Reading the interface between a nanobody and a bacterial methylase

The target, a bacterial methylase or one domain of it: MLPPLDLDVTGNWPNDRYDAAFSANTAHIMHLNMVESMFTGVAEVLKRGGRFCLYGPFNYEGRYTSESNAQFDLWLKARDPGSAIRDFEALNTMAEQGGMTLLNDHAMPANNRILVWEKVG

The starting binder, a 113-residue nanobody: DVQLQASGGGSVQAGGSLRLSCVASQNLDIFNVMGWYRQVPGSQRERVALIHRSSTSYAGSVEGRFTISRDNAKNSIYLQMNNLKPEDSAVYYCRANNDGDYWGQGTQVTVSS

Computed backbone of the complex, before any changes:
């Protein structure tokens, strides 16, 4: 497996168009402006019909999905006040603004999930 | 085994309304994303409306005219279609997923000018 590409989400993105993008354990670490930049950048590099897969913990309707996620969120904020488990609804708004529509929301081990969006526009 | 049964299609004049129903053979709580797609012969299916937990989303062409909803007690999702236009004519399919991906058999909507 090739090493990951070093990409600053607030900087320049590749000019190529892609069938898929995958990000794991990023949205709760990066500050919110960086998360917004990631969604914008991914939406621009995906082909129509392309998929964005985002792995991590997420909140729904302002609630944690587990006690372990609630404790993890406290740890995140103690390390960096700009880190937080993100609300699905906010992430989904960012995706829709970039022309991506939610396709799936898969449960994963350790109280994590994979959110899958499809580029439609 | 999951089955989806779509119904409620029919013929209507432009400006009219229809309500589509999709009944699942199982409790809706087993699904993650549910919604409606439509297809005109010779074209790909296109998203019309989705519901996921408390979030809904719509294709731009139907926003403000169509409303997706769910009734867990009846294992059903609905699509209320108001102010119908001839370009809304299509076969409408309901969809629901979890680890699997399930589609109903479709229901025809025909809107005449």

The site centered on target strand residues T101 to H106, with R113 nearby. Around them lay helical residues F88, E89, N92, T93 and E96 and loop residues Y60 and E61. Both chains are numbered sequentially, without an antibody numbering scheme.

At the start, the binder's CDR1 lay against the strand through N32 and V33, and CDR3 hydrogen-bonded to the backbone of target L103 through R95 and N97. CDR2 reached toward the loop and helix, while binder framework residues R47 and L50, the latter at the start of CDR2, met target T101. None of these binders was made or assayed, so every structure and outcome is a computed prediction. Each trial mutated the incumbent, the best design up to that point, and was compared with it.

Trial 1, H52N/N98D, ranked far lower. Binder H52 in CDR2 had packed against target Y60, F88, L102 and D105 and hydrogen-bonded to D105, whereas N98 in CDR3 only grazed target H106. The variant could not be placed reliably on the target. Asparagine can form hydrogen bonds but lacks histidine's ring, so lost packing is a plausible cause, although the two mutations were not separated.

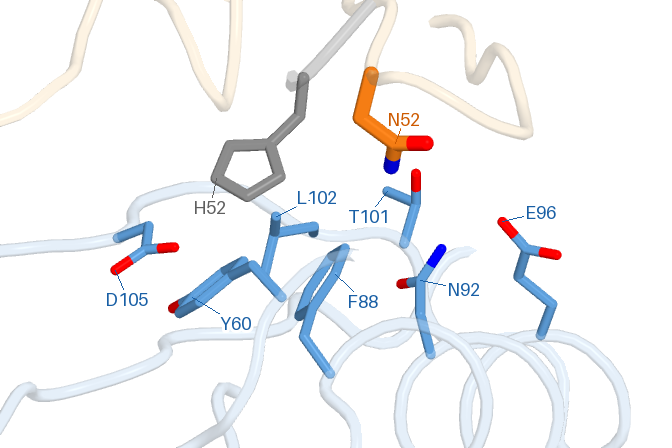
H52N near target Y60, F88, L102 and D105, with the old side chain in gray, the new one in orange and target residues in blue. Only one of the repeated predictions is pictured each time, with dashes for its possible hydrogen bonds; the text follows the consensus of the predictions, so the two can differ.

In trial 2, S54K was predicted to be neutral. The CDR2 serine had both hydrogen-bonded to target E61 and packed against it, and lysine kept only the packing. No salt bridge appeared despite the opposite charges, and the serine's hydrogen bond seemed dispensable.

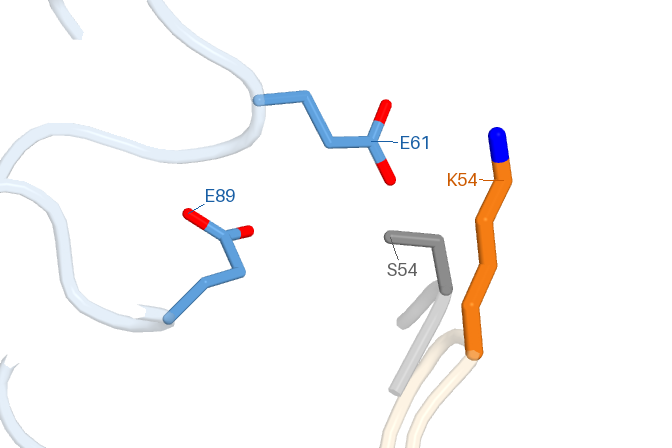
S54K beside target E61 and E89.

Trial 3 introduced R53S/S54P, which was predicted to destabilize the complex greatly. Binder R53 had leaned on target Y60, though close to the like charge of target R113. No dependable bound model emerged. Serine would relieve that repulsion at the expense of packing, and proline could distort CDR2 by restricting its backbone.

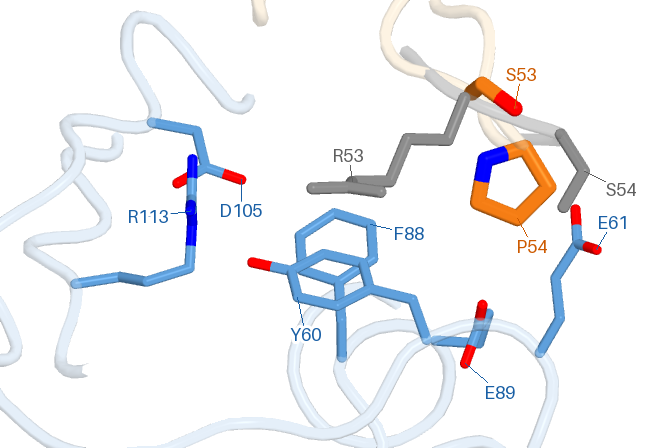
R53S/S54P near target Y60, E61 and R113.

With S57K/N97T, trial 4 ranked higher and became the incumbent. In CDR2, binder S57 had hydrogen-bonded to target E96, whereas lysine only brushed N92 and E96. In CDR3, threonine preserved the asparagine's hydrogen bonds to target N104 and the L103 backbone but packed less. A positive charge near E96 may have helped, but the contacts did not explain the gain.

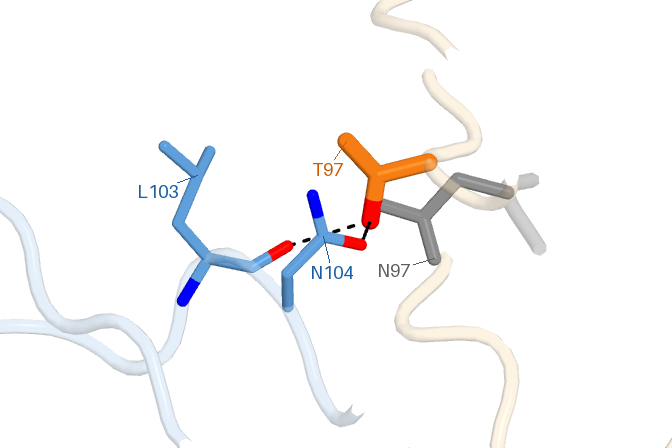
N97T beside target L103 and N104.

Trial 5, F31H/H52L/D101T, was predicted to be strongly deleterious. In the incumbent, binder F31 in CDR1 rested on target Y60, D105 and R113, all of which but R113 also touched binder H52. Binder D101 in CDR3 had only slight contact with target R51. The variant's position was uncertain. Leucine could not have kept the hydrogen bond from position 52 to D105, but any of the three changes might have contributed.

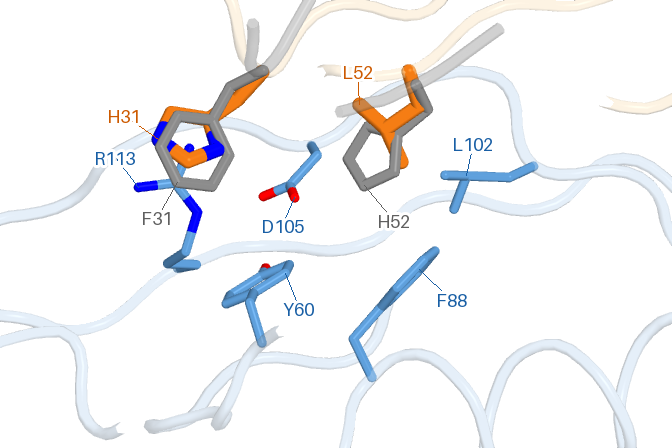
H52L and F31H near target Y60, F88, L102, D105 and R113.

V33L/L50Y/S54W ranked far lower in trial 6. Binder V33 had sat against target L102, L103 and N104, L50 had skimmed T101 and L102, and S54 had hydrogen-bonded to E61. All three replacements were larger, so crowding may explain why no convincing complex was modelled.

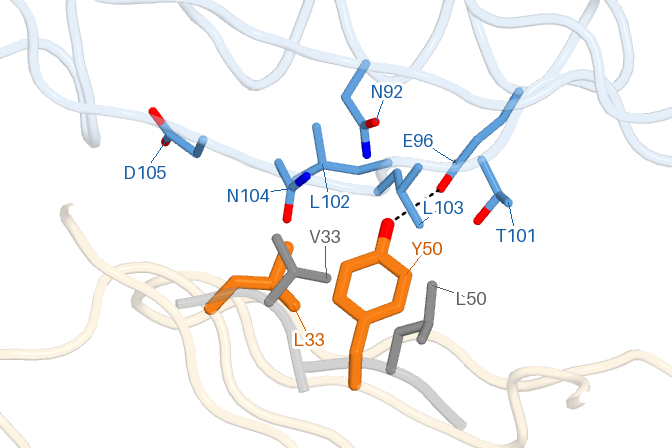
V33L and L50Y beside target residues T101 to D105.

Trial 7 took V33L alone, and it too ranked far lower. The valine's packing on target L102 to N104 gave way to an unresolved binding mode, so this mutation could by itself account for trial 6. Leucine is just one carbon larger, but it branches farther from the backbone. The likely lesson was that this stretch of strand required a compact shape as well as a hydrophobic one.

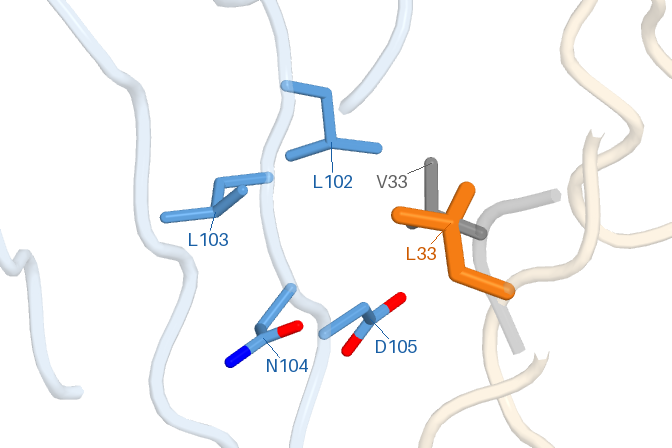
V33L beside target L102, L103, N104 and D105.

In trial 8, F31E/T97L was predicted to be highly destabilizing. Binder F31 had packed on target Y60, D105 and R113, and T97 had bonded to N104 and the L103 backbone. No trustworthy placement remained. Glutamate would bring a negative charge toward D105, and leucine would put nonpolar bulk against the strand's polar groups, either of which could be costly.

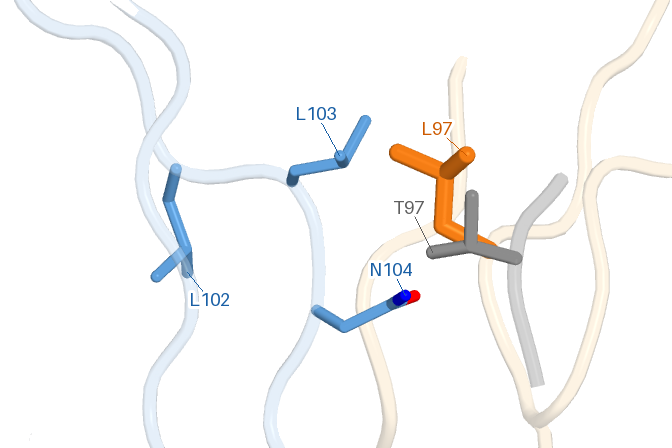
T97L beside target L102, L103 and N104.

The F31R/H52V pair of trial 9 ranked well below the incumbent, by a large margin. Both of the binder rings that met target Y60 and D105 were gone, and the model did not settle on a complex. Arginine might have been repelled by target R113, while valine offered neither histidine's reach nor its hydrogen bond.

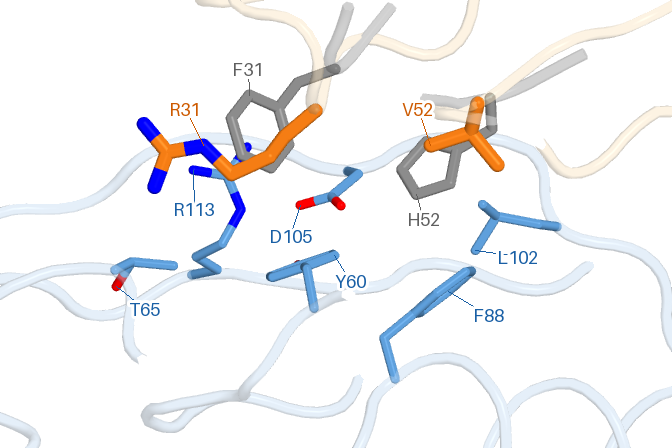
H52V and F31R near target Y60, F88, L102, D105 and R113.

Trial 10 combined H52T/S54D/R95P and was predicted to be severely deleterious. Binder H52 and S54 had hydrogen-bonded to target D105 and E61, and R95 in CDR3 lay near the like charge of target R51. The new contacts could not be established. Possible causes included the lost ring, an aspartate facing E61, and a proline at the base of CDR3.

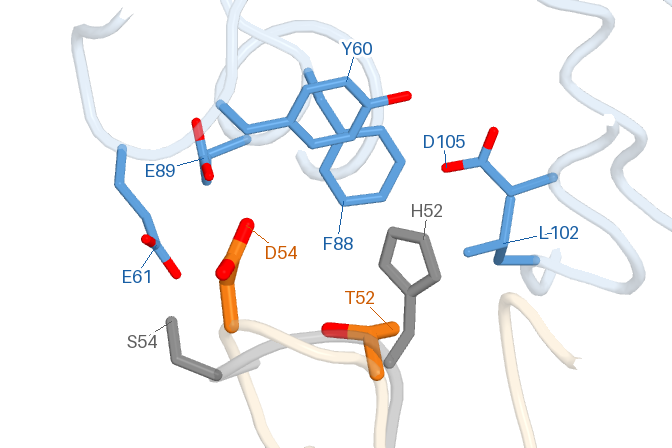
H52T and S54D, laid onto the earlier design's pose, near target Y60, E61, F88, L102 and D105.

F31V, in trial 11, ranked lower. Where phenylalanine had packed on target Y60, D105 and R113, valine only grazed the last two. Binder H52 also lost its packing on Y60. Valine was presumably too short to cover this patch, and shortening one side chain had affected the contacts of another.

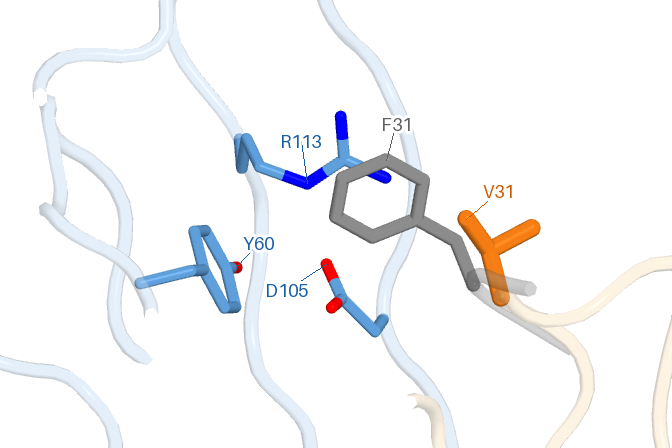
F31V near target Y60, D105 and R113.

In trial 12, L50F was predicted to destabilize the complex substantially. Phenylalanine touched target T101 and L102 as lightly as leucine had. Elsewhere, binder T97 lost its hydrogen bond to target N104, while binder R47, K57 and D99 gained polar contacts with the target's L102 backbone, E96 and H106, respectively. These changes did not explain so large a drop, and they showed that extra contacts need not mean a better design.

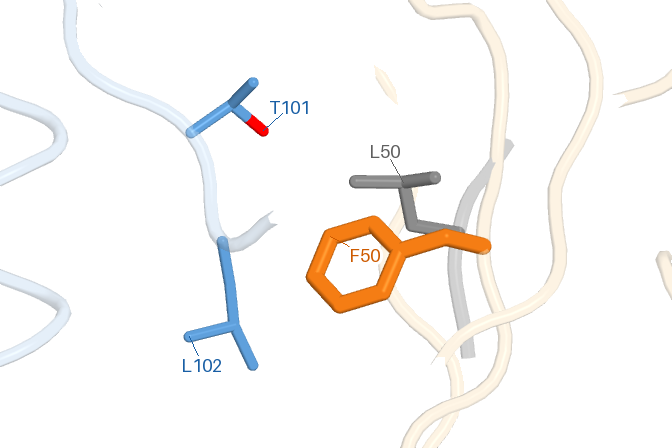
L50F beside target T101 and L102.

Trial 13, R95Y, ranked far lower. Binder R95 had stood close to target R51, so removing its charge might have seemed helpful, yet the tyrosine variant had no reliable bound arrangement. Arginine had reached the backbone of target L103 in the starting design. Its flexible length and hydrogen-bond donors perhaps suited this spot better than a rigid ring.

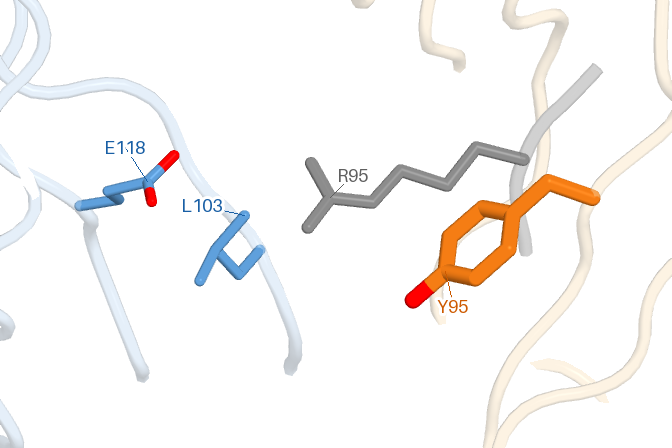
R95Y near target L103 and E118.

N98G was predicted to be beneficial in trial 14 and joined the incumbent. The asparagine had made only glancing contact with target N104 and H106, whereas glycine hydrogen-bonded to N104 through its backbone. Binder T97 exchanged its own hydrogen bond to N104 for packing, and binder D101 gained a salt bridge with target R51. Glycine's conformational freedom probably let CDR3 settle against the strand.

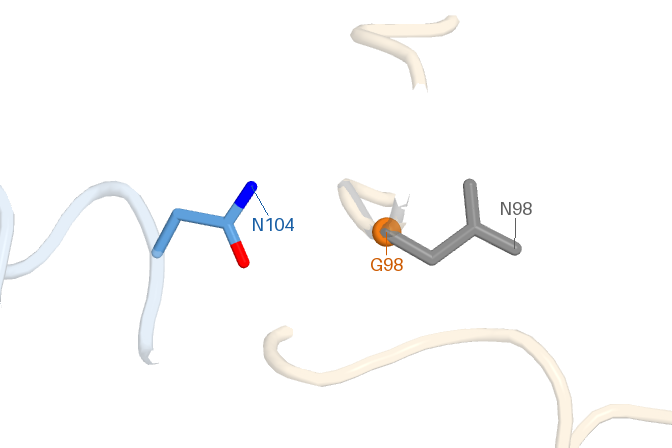
N98G beside target N104.

Trial 15, L50N/T97G/D101E, ranked higher and supplied the new incumbent. At binder position 50, packing on target L102 became a hydrogen bond to its backbone, a natural partner for an amide. Glycine at 97 gave up threonine's packing and its bond to the L103 backbone, and binder E101 lost the salt bridge to target R51 without finding a steady partner.

The surrounding contacts shifted too. Binder K57 gained a hydrogen bond to target T93, S54 packed on E61, and R47 traded its bond to target T101 for packing. Binder R95 was no longer near target R51 but lost a salt bridge with E118. The new backbone bond at position 50 is an appealing explanation, but none of the three mutations was tested alone.

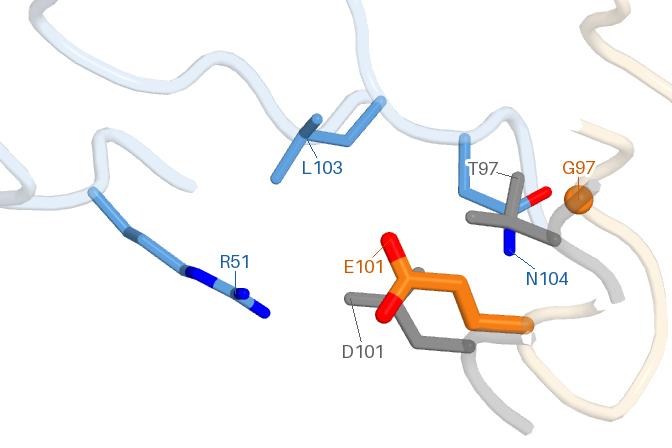
T97G and D101E near target R51, L103 and N104.

In trial 16, S55I/G97L ranked far lower. Binder S55 in CDR2 had lightly touched target F88 and N92, and G97 had lightly touched L103 and N104. With both enlarged, no credible complex was obtained. Leucine at 97 had also featured in trial 8, hinting that bulk fitted poorly there, although it had a companion mutation each time.

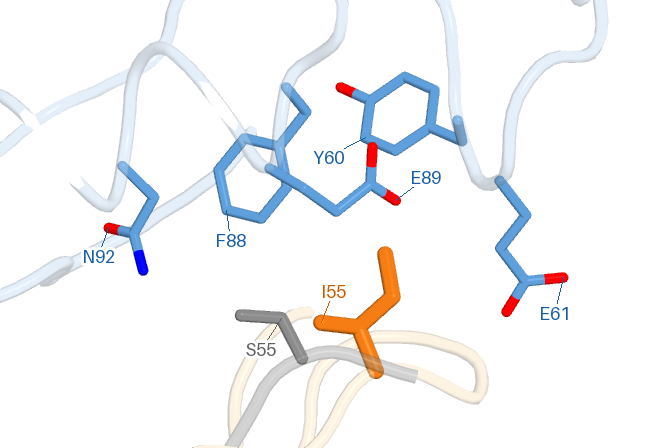
S55I near target E61, F88, E89 and N92.

S55Y was predicted to be deleterious in trial 17. Tyrosine replaced the serine's faint contacts with packing and a hydrogen bond on target N92, and binder F31 regained its packing on Y60, D105 and R113. However, binder N32 lost its hydrogen bonds to target N104 and the D105 backbone, along with its packing on D105. The gains apparently did not compensate for this loosened hold on the strand.

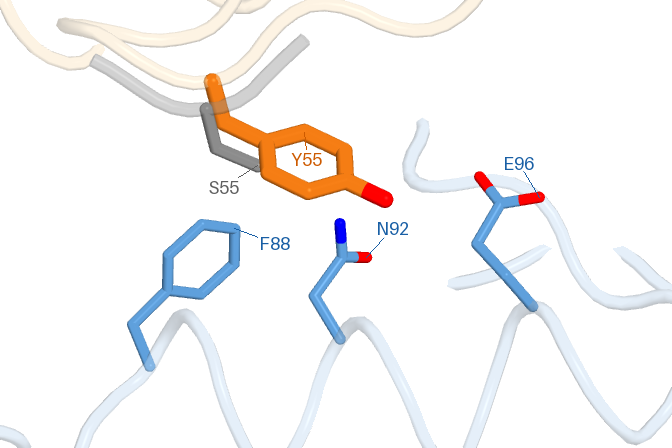
S55Y near target F88, N92 and E96.

Trial 18, K57R/G100D, ranked lower. Arginine kept the lysine's hydrogen bond to target T93 and its packing on E96, but packed on T93 in place of N92. In CDR3, binder G100 had grazed target N104, and aspartate found no stable contact. Binder H52 regained target Y60 as S54 lost packing on E61. These small exchanges offered no clear explanation, though losing glycine may have constrained the loop.

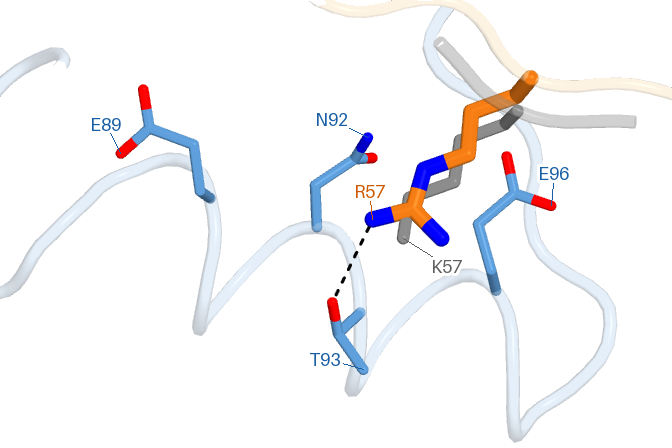
K57R beside target E89, N92, T93 and E96.

In trial 19, H52R/R95M was predicted to destabilize the complex sharply. Binder H52 had packed on target F88, L102 and D105 while bonding to D105, and R95 had packed on L103 and bonded to its backbone. The variant could not be positioned with confidence. Arginine may have been too long for the histidine's place, despite the acid nearby, and methionine could not donate the hydrogen bond from position 95.

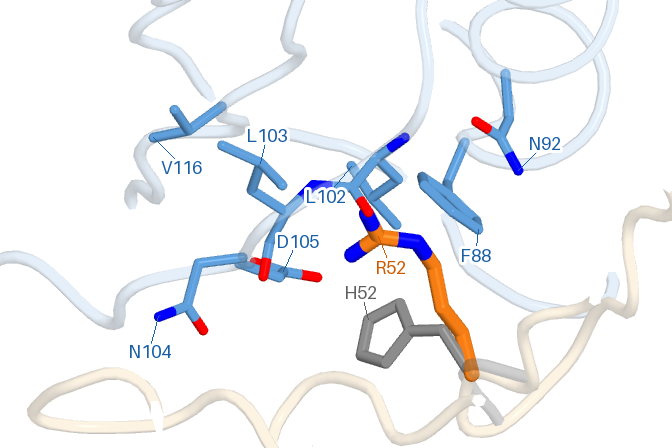
H52R, laid onto the earlier design's pose, near target F88, L102 and D105.

The best design overall was the one from trial 15. It carried L50N/S57K/N97G/N98G/D101E relative to the start, ranked far higher than the start, and had a confidently predicted interface.

Its sequence was: DVQLQASGGGSVQAGGSLRLSCVASQNLDIFNVMGWYRQVPGSQRERVANIHRSSTKYAGSVEGRFTISRDNAKNSIYLQMNNLKPEDSAVYYCRAGGDGEYWGQGTQVTVSS

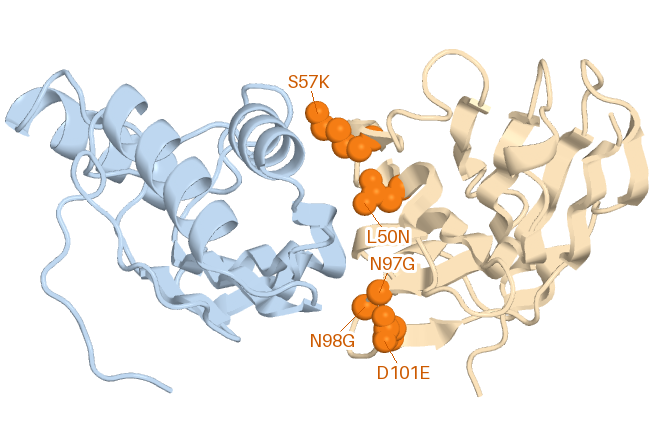
The whole final complex, with the target in pale blue, the binder in pale orange and side chains that differ from the start as orange spheres.

For this target, the predictions favored a close fit to strand residues L102 to D105, with hydrogen bonds to their backbone. Binder N50, R95 and N32 bonded to the backbone of L102, L103 and D105, respectively, and compact V33 packed alongside. CDR3 did best with glycine at 98, whose backbone reached target N104, and accommodated a small residue at 97. Binder H52 supplied both a ring against target F88 and L102 and a hydrogen bond to D105. Every variant lacking it ranked far lower, although none changed it alone.

Toward the edges, the predictions favored phenylalanine over valine at binder position 31, and the best design kept R53 against target Y60 and K57 against N92, T93 and E96. Position 54 accepted serine or lysine beside target E61. In the framework, R47 formed a salt bridge with target E96 and Q44 hydrogen-bonded to target R48. The clearest changes to avoid were leucine at 33, phenylalanine at 50 and tyrosine at 55 or 95. In general, the predictions favored small or polar residues that fitted the strand over added bulk, even when that bulk brought new contacts.